# Side-chain changes in a nanobody directed at an Enterococcus LytTR-type protein

The binder covers a surface of β-strands and adjoining loops, where aromatic and aliphatic side chains lie among charged ones. This surface belongs to an HTH LytTR-type domain-containing protein from Enterococcus, and the binder is a nanobody (VHH).

Target sequence: MDKGVKIQLEIGREWVQPEVQIRAAEEQIGARIARCFDTYQEEQLVIKVKDASVFVTKADIVYIEIFNKIVTLYTENEVYSFRRSLAALKEELPSGQFLQVSKSALVNTKAIQKLEVAFSGNLYAYLKNGQKITVSRRFVEQLKQHLGMNERRRFL

Starting binder sequence: EVQLVESGGGVVQPGGSLRLSCAASGFTFSDYYTYWYRQAAGIERELIASITDDGDTNYVDSVKGRFTISRDNSENTMYLQMNSLRAEDTGLYYCASIVAIDPSIPGRGRLYWGQGTLVTVSS

In silico complex, binder last:
Amino acid sequence: MDKGVKIQLEIGREWVQPEVQIRAAEEQIGARIARCFDTYQEEQLVIKVKDASVFVTKADIVYIEIFNKIVTLYTENEVYSFRRSLAALKEELPSGQFLQVSKSALVNTKAIQKLEVAFSGNLYAYLKNGQKITVSRRFVEQLKQHLGMNERRRFL
Amino acid sequence: EVQLVESGGGVVQPGGSLRLSCAASGFTFSDYYTYWYRQAAGIERELIASITDDGDTNYVDSVKGRFTISRDNSENTMYLQMNSLRAEDTGLYYCASIVAIDPSIPGRGRLYWGQGTLVTVSS
Repeated sequence: MDKGVKIQLEIGREWVQPEVQIRAAEEQIGARIARCFDTYQEEQLVIKVKDASVFVTKADIVYIEIFNKIVTLYTENEVYSFRRSLAALKEELPSGQFLQVSKSALVNTKAIQKLEVAFSGNLYAYLKNGQKITVSRRFVEQLKQHLGMNERRRFL
Repeated sequence: EVQLVESGGGVVQPGGSLRLSCAASGFTFSDYYTYWYRQAAGIERELIASITDDGDTNYVDSVKGRFTISRDNSENTMYLQMNSLRAEDTGLYYCASIVAIDPSIPGRGRLYWGQGTLVTVSS
């Protein structure tokens, strides 16, 4: 018995909203398949720009600056600007992956290539898109703990 | 081609004022947010002020109450009025905008910079 799901694609401009149709012999099987699609929306950050919705893959985000209510969001190759609060962004992004590095900035910790000691207890972080950012001293310990810099040395 | 050209920098005494201009061309200026950055010697560029397409302004704490960003969409020009200047305001000032790579795909952009204009505050 094949445990795979048969997938049929129907591509056309008439499909303004994408649809998934699930056919299964039992309700619990259909519900399990349906839950695979719960994460589709969770993998994308939805940005509203004028009359359009723009989707940004969360894993592609490198760095986010929030300047009051104006966001500048950096991916490896592109930059986005839009309105959003820091609180809303923190709620929409995986908290274990995106950490606050200043009172006005978030970083994708998976995008950090190097950390360097800076003055006054700050760090510089070098990101995979070439940016060099400052981690404010208030946020340094949280970042080190997340990266395993203070807690992992005694075991491995 | 997208161009941003700053002007208005100069040498000024502490407590003095300067007005910077940023002339924009090669894109529909009225559709985009625009920004002022500054760079002191040996330091990375820092965002100091921004203005949205509809005129909302924001400032970092170090310039609030002293600097005013504005725009004139009919002239494709952004301004930075700098008052009560201090020695730590010395640096190269850049205007910037995030302009769509493909105008038919909103939101996806590239950060464009001007050449910078030098502001020196010295006693």

All structures, and every gain, loss or tie described here, are computed rather than measured. Numbering runs sequentially along each chain, without an antibody scheme, and residues belong to the binder unless marked as the target's. Each candidate is built on and compared with the template, the best design so far.

## 1. I101H and R108F

Modelling places I101H with R108F below the template. In the starting CDR3, R108 forms a salt bridge with target E78 and lies against target E78 and Y80, while I101 only grazes target E78. The candidate has no reliable pose. Phenylalanine cannot keep the charge pair, a plausible cost, but the two changes are not separated.

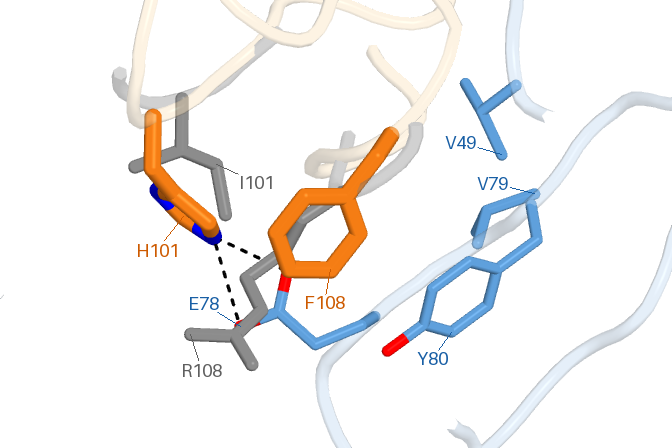
R108F and I101H near target V49, E78, V79 and Y80, with old side chains gray, new ones orange and target residues blue. Only one of the repeated predictions is pictured each time, with dashes for its possible hydrogen bonds; a bond that most other predictions lack is treated as absent in the text.

## 2. D56S and P106M

The D56S/P106M variant is predicted to bind worse and is dropped. In the template, D56 of CDR2 pairs with target R83, and P106 of CDR3 rests on target A52. Serine removes a charge and methionine frees a constrained backbone. Either could matter, and the candidate's placement is too uncertain to show new contacts.

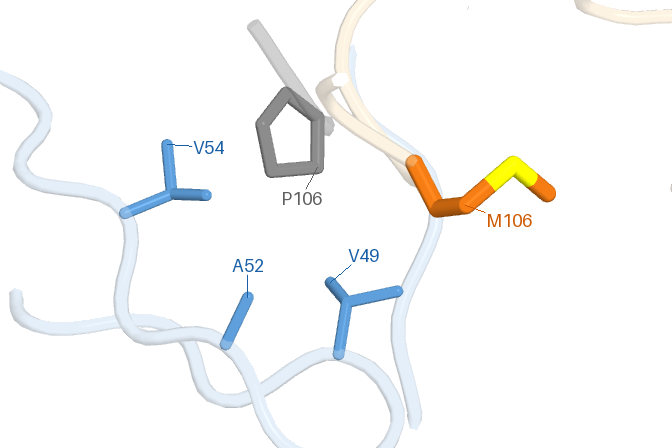
P106M beside target V49, A52 and V54.

## 3. I101L

Predicted affinity after I101L stands below that of the template. Isoleucine makes only marginal contact with target E78, yet its isomer leucine leaves the binder without a dependable pose. The contacts do not explain this result.

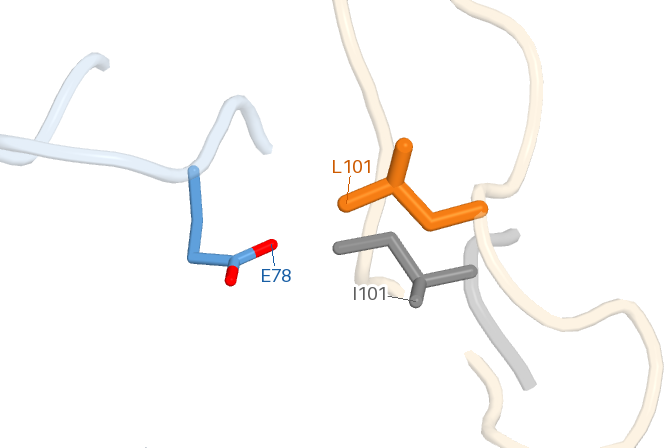
I101L beside target E78.

## 4. G109V

Computation ranks G109V below the template. G109 in CDR3 forms a main-chain hydrogen bond with the backbone of target V79, a strand residue. The valine candidate cannot be placed with confidence. A branched side chain may obstruct this close approach or disfavor a backbone shape that glycine allows.

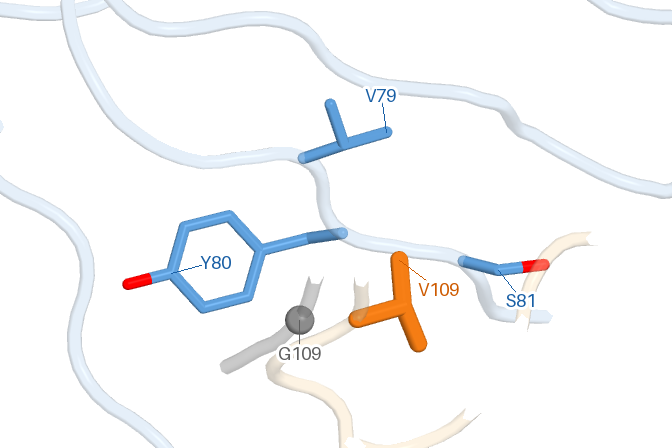
G109V beside target V79, Y80 and S81.

## 5. S50Q and S104R

The S50Q/S104R variant is expected to bind better and becomes the template. In CDR2, S50 touches target F67, whereas the longer glutamine reaches both target F67 and I70. Position 104 in CDR3 has no persistent contact before or after, and T52 loses its hydrogen bond to target R83. Fuller coverage of the hydrophobic patch may account for the gain, although neither change is tested alone.

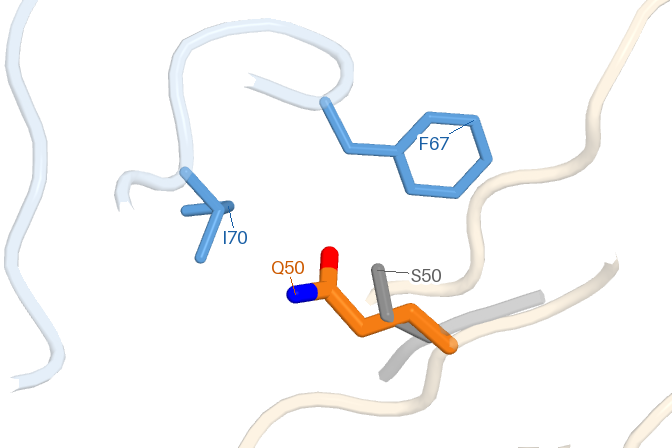
S50Q with target F67 and I70.

## 6. I105M and G109L

Modelled affinity after I105M and G109L falls far below that of the template. I105 in CDR3 has no stable partner in this template, while G109 bonds to the backbone of target V79. No trustworthy pose emerges. As with valine, a side chain at 109 may disturb the backbone pairing, though methionine could also contribute.

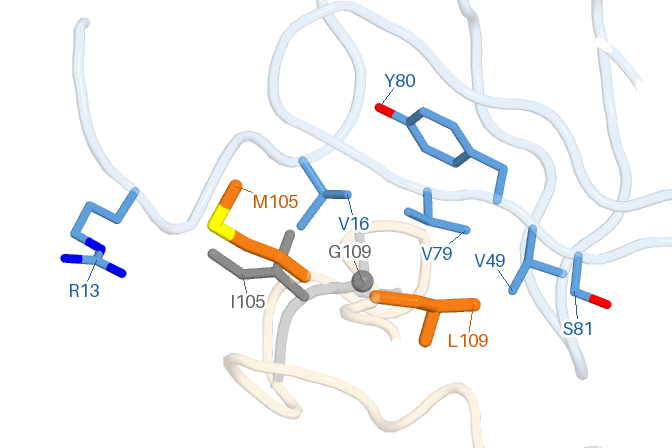
G109L and I105M with target R13, V16, V49, V79, Y80 and S81.

## 7. P106L and G109E

Prediction puts P106L with G109E far below the template. The changes replace the proline on target A52 and the glycine paired with target V79, and the new contacts cannot be assigned reliably. Both original residues have distinctive backbone preferences, so altered CDR3 geometry is a reasonable inference.

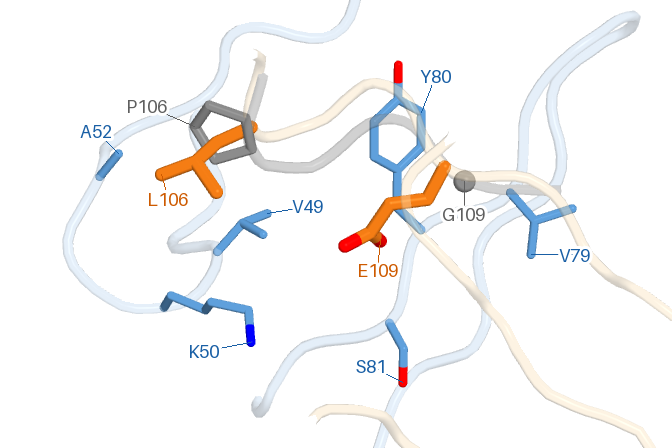
P106L and G109E with target V49, K50, A52, V79, Y80 and S81.

## 8. F29V and T34N

The F29V/T34N variant binds better in the model, and both changes are carried forward. Neither CDR1 position holds a steady contact with the target, before or after. An indirect effect on loop shape is possible, but the contacts offer no explanation.

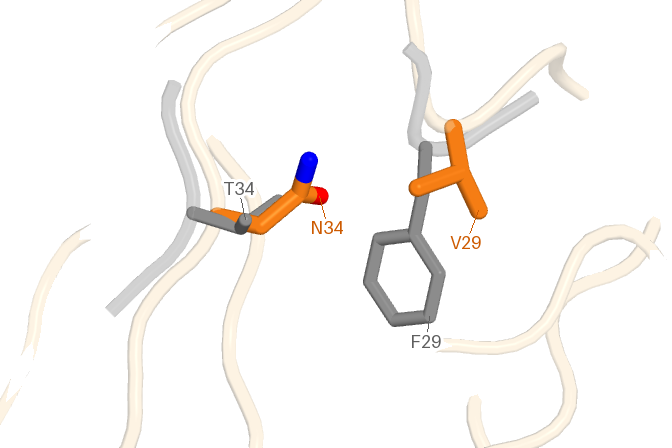
F29V and T34N, with no target residue near enough to draw.

## 9. Q50S and D53M

Expected affinity after Q50S and D53M lies far below that of the template. Serine at 50 retains target F67 but no longer reaches target I70. Also in CDR2, the salt bridge from D53 to target K50 gives way to a glancing methionine contact. Lost packing and lost charge pairing may both contribute.

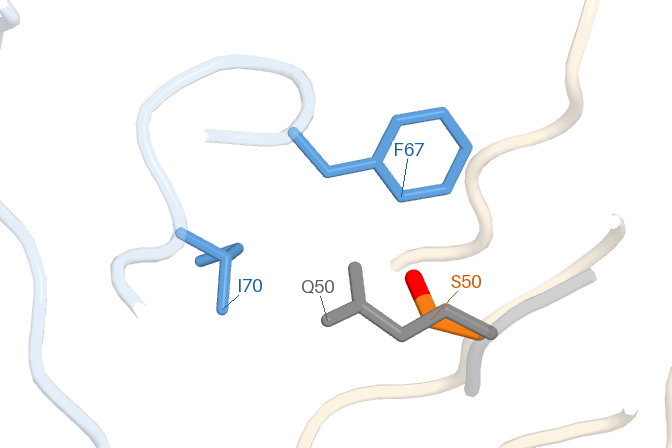
Q50S with target F67 and I70.

## 10. Y33D and I98G

Modelling ranks Y33D with I98G far below the template. Y33 of CDR1 lies on target I70 and S81, and I98 of CDR3 on target V79. The candidate finds no convincing pose. Aspartate brings charge toward a partly nonpolar surface and glycine removes a side chain, which together probably strip packing from the target's strands.

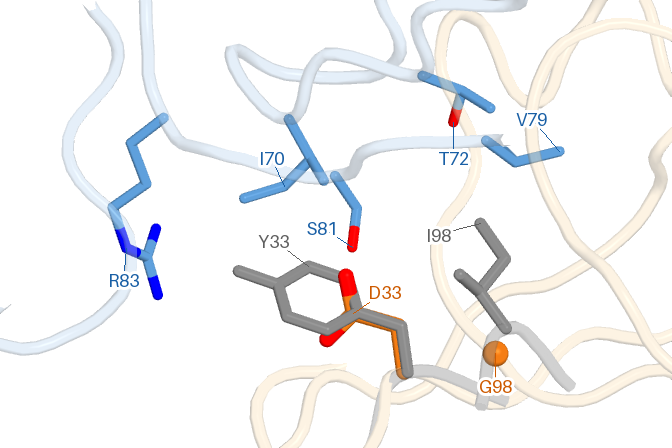
Y33D and I98G, laid onto the template's pose, with target I70, T72, V79, S81 and R83.

## 11. Y32Q

The Y32Q variant is predicted to bind far better and becomes the template. Neither residue at this CDR1 position contacts the target steadily, but the binder shifts. In the framework, E46 now meets target F67, and E44 gains a hydrogen bond to the backbone of target T134 while approaching the like-charged target E65. Y33 and T52 leave target I70, and Q50 leaves target F67. The gain belongs to this single change and presumably arises through the new pose, although how glutamine brings it about is unclear.

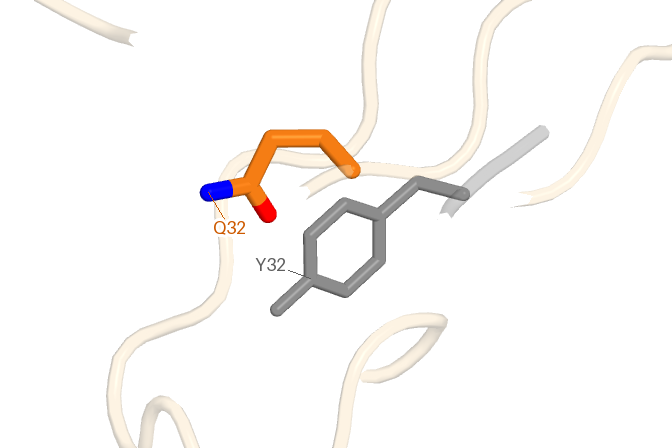
Y32Q, with no target residue within drawing distance.

## 12. Y35L and I98W

Computed affinity after Y35L and I98W stands far below that of the template. Leucine in CDR1 loses the hydrogen bond from Y35 to target S81. Tryptophan keeps the packing of I98 on target V79, adds a hydrogen bond to that residue's backbone and reaches target S81.

The pose also moves: Y33 trades target S81 for target I70, and Q50 and N58 replace E46 on target F67. This partial return to the earlier arrangement, along with the missing tyrosine bond, may outweigh the added contacts.

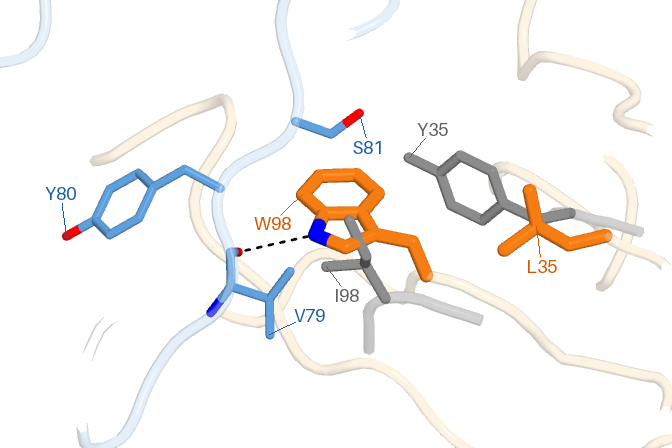
I98W and Y35L with target V79, Y80 and S81.

## 13. Q50T and I101H

The calculation places Q50T with I101H below the template. Here Q50 lies against target I70 and hydrogen-bonds to target S81, and the shorter threonine keeps neither contact. I101, now packed against target E78, becomes a histidine that only brushes it. L47 also loses target I70, while N58 gains a hydrogen bond to target N68. Reduced reach at 50 would fit the serine results, but is not isolated.

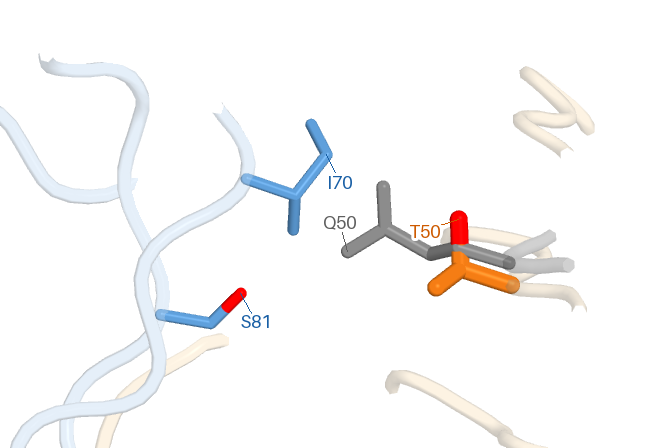
Q50T with target I70 and S81.

## 14. Y35L and R108F

The Y35L/R108F variant is expected to bind worse and is set aside. Leucine again forfeits the bond to target S81. Phenylalanine sits against target V54 and Y80, but lacks arginine's salt bridge to target E78 and hydrogen bond to target Y80. Nearby, I105 moves from target A52 to target V54, and P106 leaves target K50. The new nonpolar contacts apparently do not repay the lost polar ones.

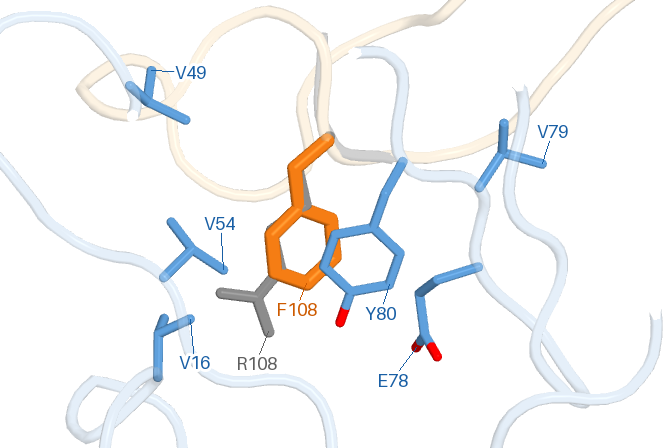
R108F with target V16, V49, V54, E78, V79 and Y80.

## 15. Q32Y and D54G

Predicted affinity after Q32Y and D54G falls far below that of the template. D54 in CDR2, initially paired with target R83, bridges to target K50 in this template, and glycine removes that link. The restored Y32 has no steady contact, but the pose shifts: Y33 regains target I70, Q50 regains target F67, and E44 leaves target T134 for target K132. This suggests that position 32 influences the pose, though the lost salt bridge may share in the decline.

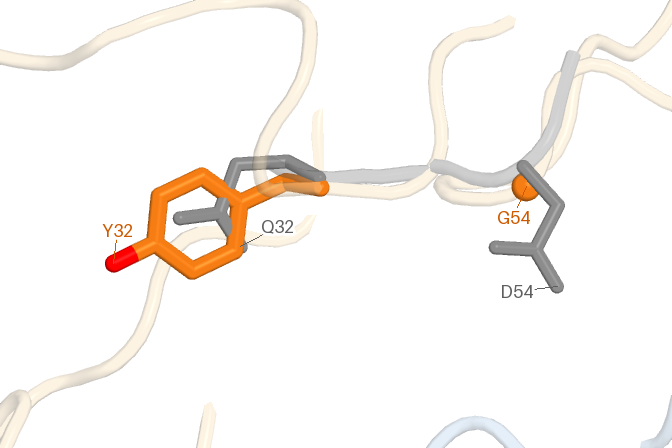
D54G and Q32Y, with the old binder laid onto the new pose and no target residue close enough to draw.

## 16. I101R

Modelling places I101R about level with the template, which is retained. Arginine gives up isoleucine's packing on target E78 and forms no steady salt bridge, while R108 gains packing on that glutamate. A nearby opposite charge thus does not guarantee a pair, and direct contact from 101 appears dispensable in this template.

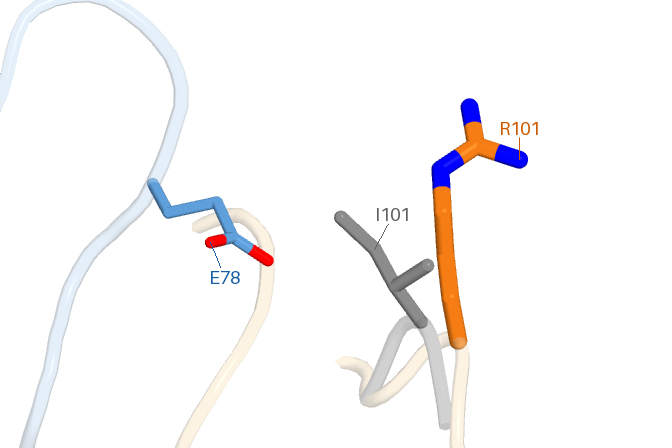
I101R beside target E78.

## The resulting design and the target's preferences

The best design is candidate 11, which carries F29V, Y32Q, T34N, S50Q and S104R and is predicted to bind far better than the start, with a confidently modelled interface.

Final binder sequence: EVQLVESGGGVVQPGGSLRLSCAASGFTVSDQYNYWYRQAAGIERELIAQITDDGDTNYVDSVKGRFTISRDNSENTMYLQMNSLRAEDTGLYYCASIVAIDPRIPGRGRLYWGQGTLVTVSS

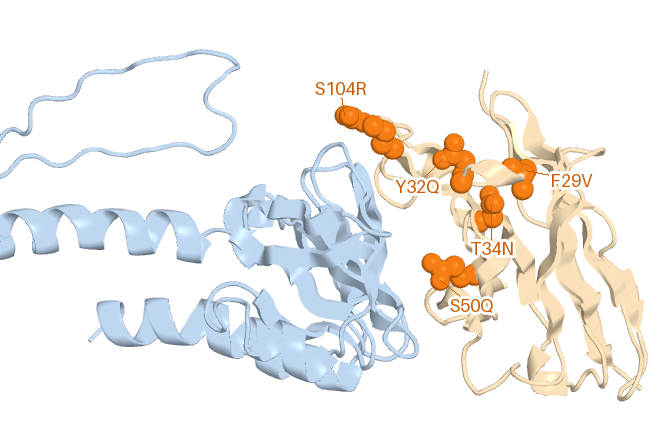
The whole final complex, with the target pale blue, the binder pale orange and side chains that differ from the start as orange spheres.

The predictions favor a CDR3 that pairs its backbone with a target strand, through G107 to target S81 and G109 to target V79. Around these glycines, R108 supplies a positive charge for target E78 and a hydrogen bond to target Y80. Aliphatic I98 and L111 cover target V79, and I105 covers target V49 and A52.

Outside CDR3, the favored design offers target S81 long hydrogen-bonding side chains, Y35 and Q50, together with aromatic packing from Y33. Acidic D53 and D54 face target K50. E46, L47, Q50 and N58 share the hydrophobic patch of target F67 and I70, and E44 bonds to target T134. Away from direct contact, the predictions prefer glutamine to tyrosine at 32, and favor V29 and N34 as a pair.

They disfavor replacing G109, and disfavor leucine at 101 in the starting design. On the less certain evidence of paired changes, they also argue against shortening Q50, replacing Y33, Y35, I98 or P106, and removing the charges at 53, 54 or 108.